# A minibinder for a Henriciella glutathione S-transferase domain-containing protein

The target is a glutathione S-transferase domain-containing protein from Henriciella.

Target sequence: MSDTRSKTMTKTDNTPIRAVLKLDCPFSLKFRIFVTEAGIADQFVFDVFEEGTRAYDEAKATLEKCAPEATFPAVETSPGTYMADSDTLIDHYAKAFSVDRKALPLLAYYEAGVFKAMTQMFQENREMKQKLEAA

Starting binder: MEKEIEKQIKKYDEVLKQLEEDLKLSKKFAEKYIKKGDPKRSEAFKELYKELERFLNKAQKKVFSAMEEGKELRKKIKN

The two are predicted to dock like this:
Amino acid sequence: MSDTRSKTMTKTDNTPIRAVLKLDCPFSLKFRIFVTEAGIADQFVFDVFEEGTRAYDEAKATLEKCAPEATFPAVETSPGTYMADSDTLIDHYAKAFSVDRKALPLLAYYEAGVFKAMTQMFQENREMKQKLEAA
Amino acid sequence: MEKEIEKQIKKYDEVLKQLEEDLKLSKKFAEKYIKKGDPKRSEAFKELYKELERFLNKAQKKVFSAMEEGKELRKKIKN
């Protein structure tokens, strides 16, 4: 078995890693903060899609077919194959580039501050609206 | 239910204060990294700060709108 299909390496020719992001998404921003503060942003190209556009719909349809889930951010790890989930991506690239995720103060501040506040607030507001509508 | 809405409104006000602090600190971090002298890192942080500022400003508007919605619900329940 000399030709294994496990060879998916595509770092060839300094081709940037394609990250697919959603505009105004706190999870996409979390990933972008990580790669930038870690000093590896130049390894990536960011394709940013705005909800409500045709480009966004096409990007989401691609993720529905080619990724574990149709969520943002996602990274095209090889042609037509995507890795998703912001924490999975951050942990993966932290390991790959020998970055200590815990030693990134801007990322830590974002996660403990606005990221946590926004995600909690919108979840609580959604639950409150559901209670009022159910009554 | 009115007490729950009241608690939610106060939490939104705290989140607004947190967002103001986050904008200040994000600017401080961006200025620090931009001044390090590495052109590619400096450019990446300029782009990041632009996105972060956009996000924080929109987040403030969304939190304010949610707080105002809660105040309107409180008014309707009281009446």

All structures and effects described here are computed from models of the binding interface, not measured.

## The binder's first helix and the target's Y109

The first candidate makes the replacement L25M in the binder's first helix, and predicted binding is improved. Leucine and methionine both rest against the target's Y109, so the longer, more flexible methionine may simply fit the ring better. Elsewhere, binder L52 gains a contact with target Y110, while binder I5 loses one with target M128. This candidate becomes the running best.

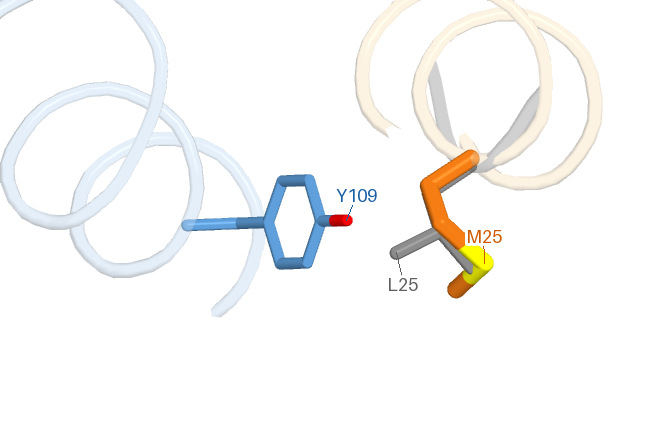
L25M beside the target's Y109, with the old side chain in gray, the new one in orange and the target residue in blue. Dashes in these pictures mark polar contacts in a single prediction; some don't hold up in repeat predictions, and the text doesn't count them.

Adding D22A in the first helix and K58M in the second improves predicted binding. Binder D22 lies against target Y109 and hydrogen-bonds to the backbone of V114, whereas alanine only grazes L106 and Y109. Binder M58 stays against target D24 without the lysine's salt bridge. Removing a carboxylate from largely nonpolar surroundings may outweigh the lost polar bonds, but neither replacement is tested alone. Both join L25M in the running best.

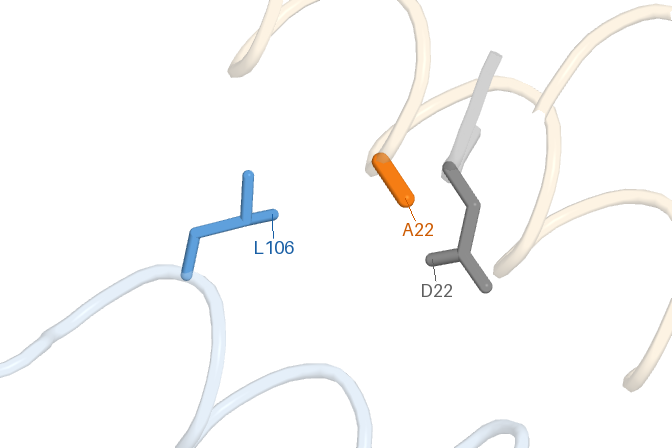
D22A near the target's L106, with the old binder laid onto the new pose.

## The surface around the target's P26 and L29

With F55I, in the second helix, predicted binding is greatly reduced. The phenylalanine sits against the target's D24, P26, L29 and M118, and isoleucine keeps all of these except P26. Aromatic rings often stack well on proline, and a shorter, branched side chain may fit this surface poorly. The running best keeps F55.

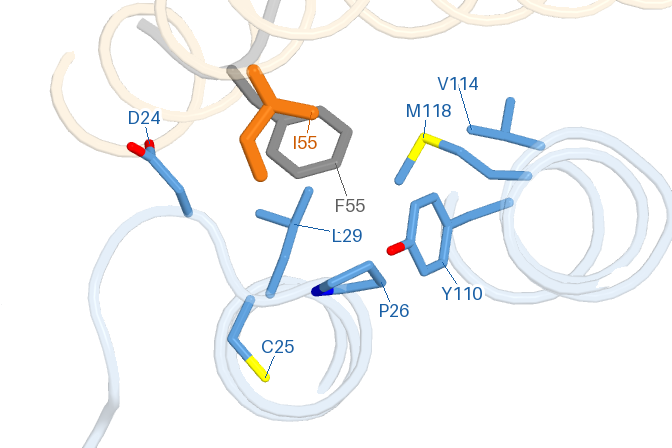
F55I among the target's D24, C25, P26, L29, Y110, V114 and M118.

The next candidate pairs F55V with L19I in the first helix, and predicted binding is essentially unchanged. Valine touches target D24, P26 and L29 but not M118, while binder I19 meets target V114 as leucine does. New contacts join binder V15, A22 and L52 to target M121, V114 and I33, respectively. A ring at position 55 is therefore not indispensable. Keeping the P26 contact, or repacking nearby, may explain why this candidate fares better than F55I. Neither replacement is carried forward.

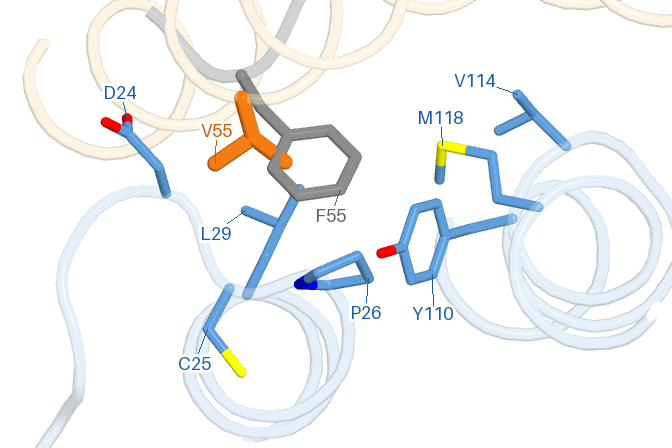
F55V among the target's D24, C25, P26, L29, Y110, V114 and M118.

## The target's backbone at V114 and E37

Predicted binding is reduced when M1L, at the binder's N-terminus, accompanies Q18K in the first helix. Binder Q18 lies over target G113 and hydrogen-bonds to the backbone of V114. Lysine moves that bond to G113 and also touches Y109, while binder L1 picks up target L132. The shifted bond or the added charge could be unfavorable, but the contacts offer no clear explanation. The running best stands.

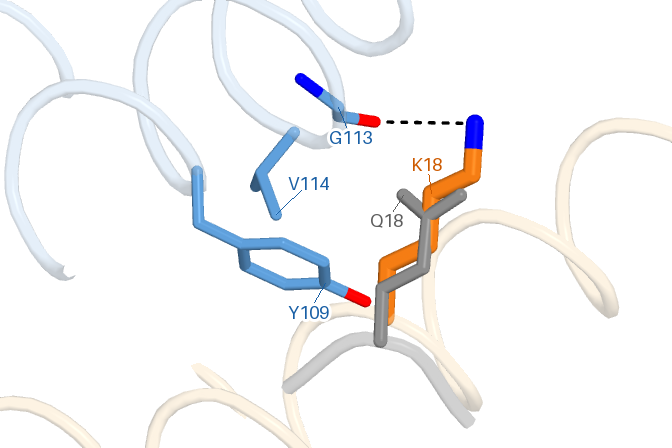
Q18K beside the target's Y109, G113 and V114.

Combining L19F with the second-helix replacements R41F and R54M reduces predicted binding. Binder F19 reaches target M118 as well as V114. Binder F41 lies against target E37 and G39 but cannot supply the arginine's hydrogen bond to the E37 backbone. At position 54, methionine gives up both the contact with target L23 and the salt bridge to D24. The added nonpolar packing apparently fails to repay these losses, although the larger ring at 19 could also be a burden. All three are set aside.

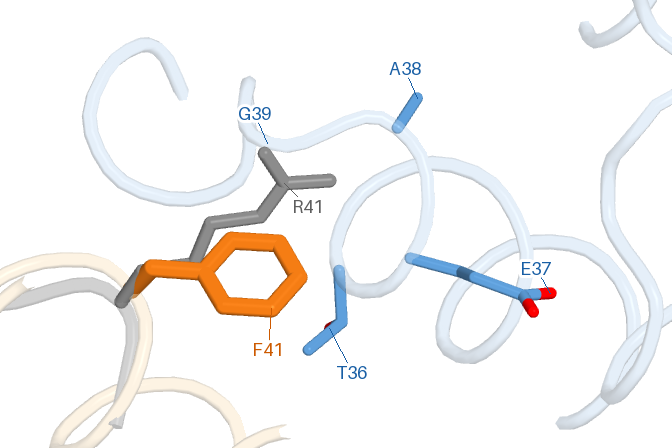
R41F beside the target's T36, E37, A38 and G39.

Q18I together with R54I leaves predicted binding about the same. Binder I18 trades the backbone hydrogen bond for packing against target G113, V114 and A117. Binder I54 has no lasting partner, and the salt bridge from binder K11 to target E124 disappears, while binder M1, E4 and Q8 gain packing near the target's C-terminus. Gains and losses may cancel, or the lost polar bonds may be worth little. The pair is not kept.

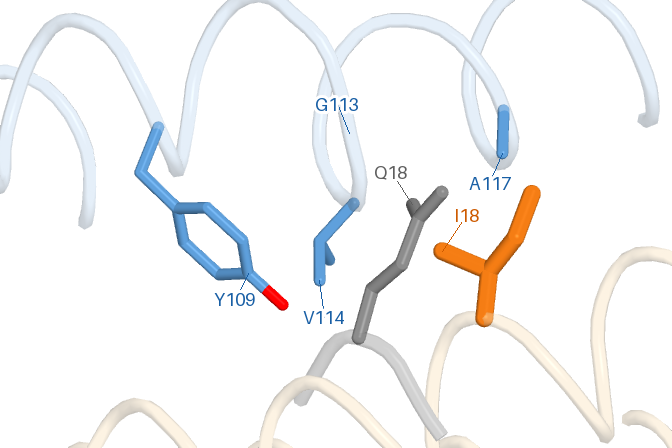
Q18I beside the target's Y109, G113, V114 and A117.

## The margins of the interface

For A44T, in the second helix, predicted binding is effectively unchanged. Alanine only brushes the target's T36 and A41, and the larger threonine settles against A41, while binder E51 loses its packing against target R32. A little extra bulk here seems to bring no net benefit, and the running best retains alanine.

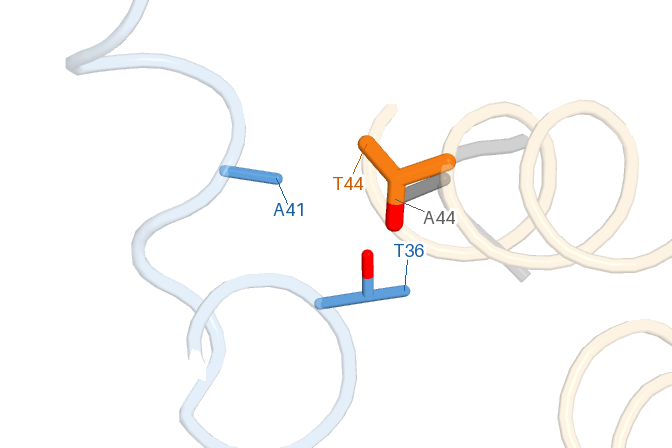
A44T beside the target's T36 and A41.

A candidate carrying E4K in the first helix and E51D in the second shows reduced predicted binding. Reversing the charge at position 4 removes a salt bridge to target K131 and may introduce repulsion. At position 51, the shorter aspartate forms a salt bridge with target R32 in place of the glutamate's packing. Either replacement could be responsible, and both are dropped.

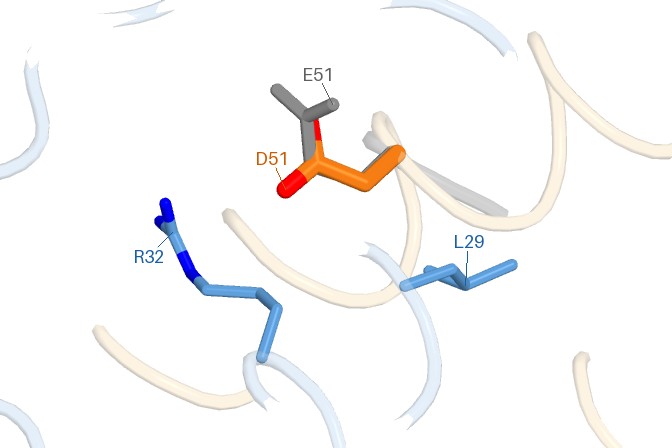
E51D beside the target's L29 and R32.

When E4D is paired with L73F, late in the second helix, predicted binding is about unchanged. Binder D4 also loses the bridge to target K131 and only skims M128, while neither side chain at 73 holds a contact. The bridge thus looks dispensable, which suggests that its loss alone does not explain the preceding result. The running best stays as it is.

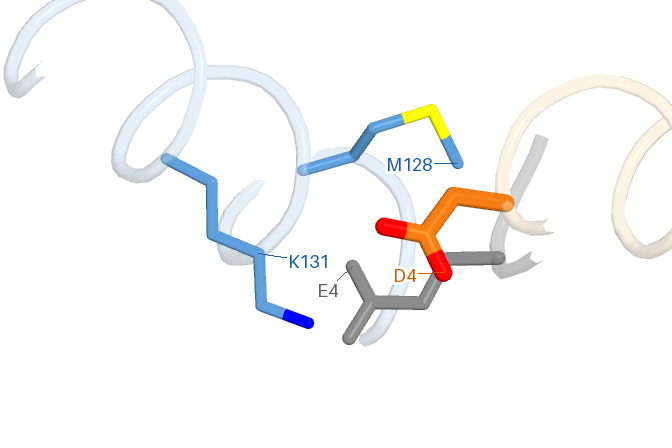
E4D near the target's M128 and K131.

## The target's helical faces around I33 and M121

R41L, L48R and F55Y, all in the second helix, together reduce predicted binding sharply. In the running best, these positions hold the target's E37 backbone, the patch formed by R32, I33 and T36, and the surface around P26. The candidate adopts a different pose in which none of the three keeps a steady contact. Placing arginine beside the target's own R32 and nonpolar I33 is one plausible cause, though it is not tested alone. None is retained.

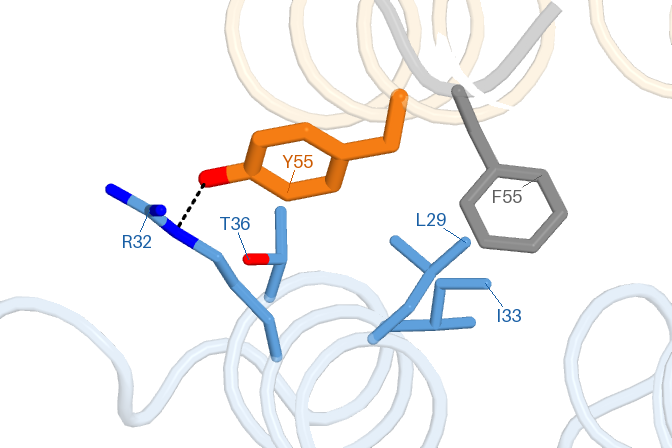
F55Y with the target's L29, R32, I33 and T36, the old binder laid onto the new pose.

With Y12V and E21L in the first helix and A59W in the second, predicted binding is reduced. Valine scarcely reaches target M121, which the tyrosine covers. Binder L21 keeps the contact with target Y109, and W59 presses on target M118, which alanine only approaches. Contacts appear farther along the second helix, but binder K11 loses its bridge to target E124. The thinner packing at M121 may matter more than the additions, and the candidate is discarded.

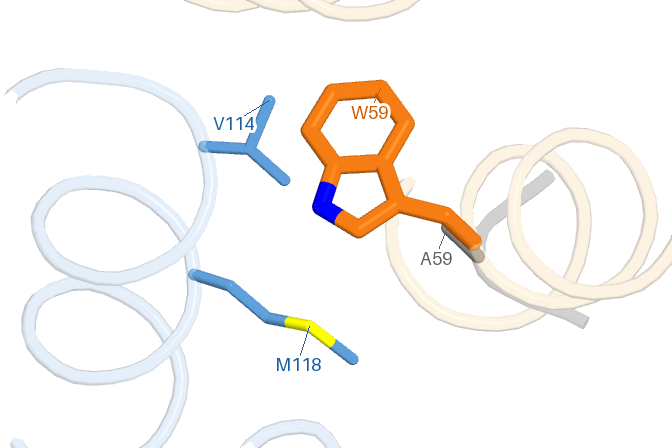
A59W beside the target's V114 and M118.

The next candidate combines V15L in the first helix with L48V and E69L in the second, and predicted binding is reduced. Binder L15 adds target M121 to its contact with A117, V48 keeps the leucine's partners R32, I33 and T36, and L69 comes just within reach of target K129. These contacts do not account for the decline. The running best is unaltered.

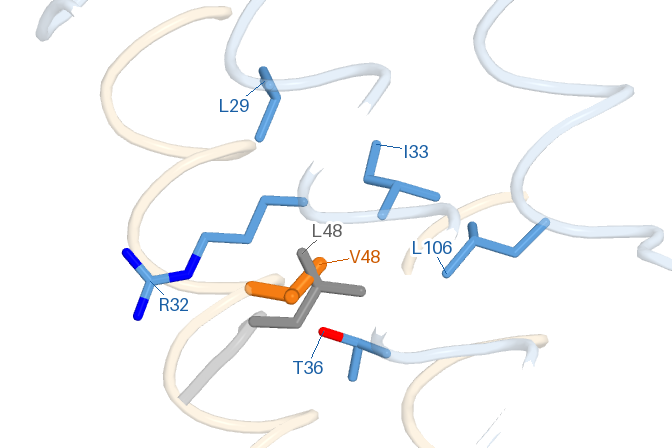
L48V among the target's L29, R32, I33, T36 and L106.

Predicted binding is greatly reduced by Q8T and V15Y in the first helix combined with L48I. Position 8 remains marginal, and binder Y15 adds packing against target M121 and a hydrogen bond to Q120. Along the second helix, however, I48 and E51 both lose target R32, and M58 loses target D24. Bulk at 15 or branching close to the backbone at 48 may disturb how the helices sit. The replacements are not adopted.

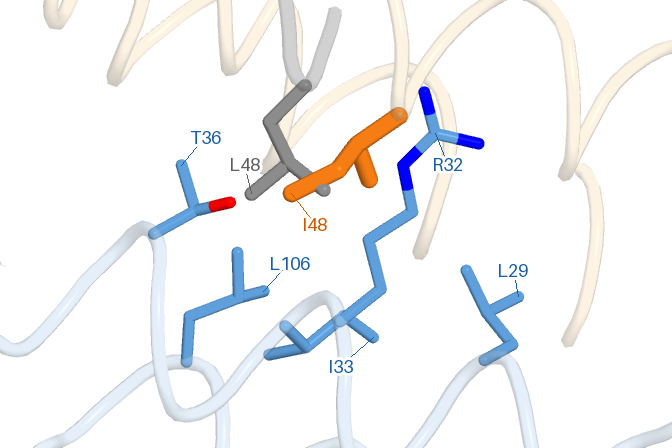
L48I among the target's L29, R32, I33, T36 and L106.

F45L, E69F and L73F, all in the second helix, bring a large reduction in predicted binding. Binder F45 spans target T36 and E37, whereas leucine reaches only T36. The new rings at 69 and 73 both find target L132, where the old side chains have no stable partner. Loss of the broad ring at 45 is a reasonable suspect, although E69F may contribute. The running best keeps its original three residues.

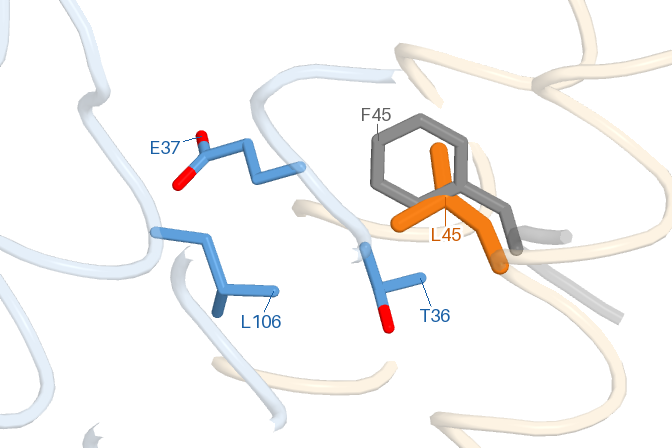
F45L beside the target's T36, E37 and L106.

## The target's D24 loop and the helix around M118

With Q8M in the first helix and E47D and R54Q in the second, predicted binding is improved. Binder Q54 keeps the arginine's contact with target L23 and exchanges the salt bridge to D24 for a hydrogen bond. Binder M8 lightly touches target M121 as well as N125 and M128, and D47 just reaches target R32. Unlike methionine or isoleucine at 54, glutamine stays engaged with the loop, which may help, but the credit cannot be divided. All three enter the running best.

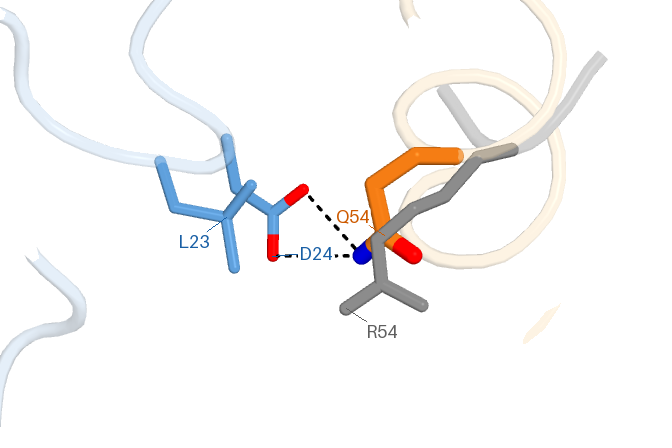
R54Q beside the target's L23 and D24.

On this background, V15L with K62N in the second helix reduces predicted binding. Binder V15 now rests on target M118, and leucine spreads across V114, A117, M118 and M121. Position 62 has no persistent contact before or after, so suspicion falls on the leucine, which may crowd a space better suited to valine. Neither replacement is kept.

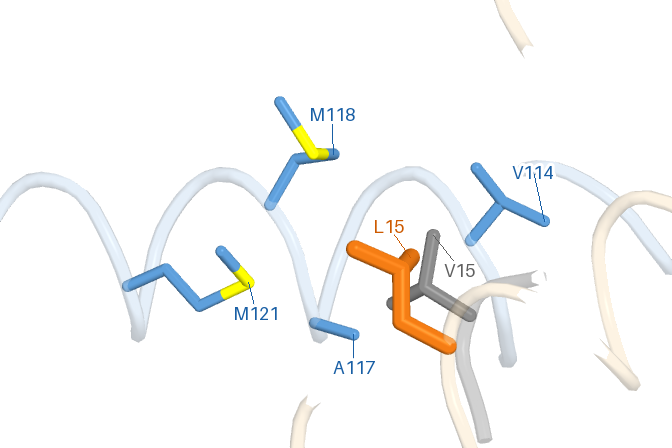
V15L among the target's V114, A117, M118 and M121.

## The interface as a whole

The best design overall carries Q8M, D22A, L25M, E47D, R54Q and K58M. Its predicted binding is greatly improved over the starting binder, and its interface is modelled with confidence.

Final binder: MEKEIEKMIKKYDEVLKQLEEALKMSKKFAEKYIKKGDPKRSEAFKDLYKELEQFLNMAQKKVFSAMEEGKELRKKIKN

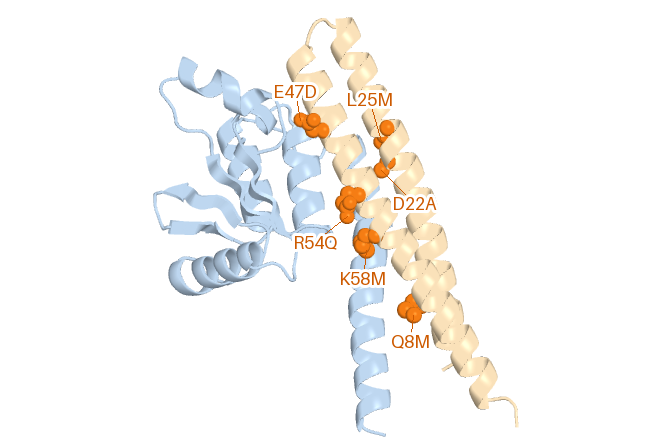
The final complex, with the target in pale blue, the binder in pale orange and the side chains that differ from the start as orange spheres.

Along the binder's first helix, the predictions favor nonpolar packing of the appropriate size: Y12 and V15 against the target's M118 and M121 region, L19 against its V114, and methionine at 25 against its L106 and Y109. Alanine suits position 22, and binder Q18 supplies a hydrogen bond to the target's backbone.

Along the second helix, they favor R41 bonded to the target's E37 backbone, a ring at 45 over its T36 and E37, leucine at 48 against its R32, I33 and T36, and phenylalanine at 55 on its P26 and L29. The target's D24 is well served by the binder's neutral Q54 and M58, without salt bridges.

The clearest replacement to avoid is F55I. Larger residues at 15, smaller ones at 12 or 45, and replacements at 41 or 48 also accompany reduced predicted binding, though always alongside other changes. Throughout, the predictions appear to reward a good fit in these central patches more than added bulk or extra contacts at the margins.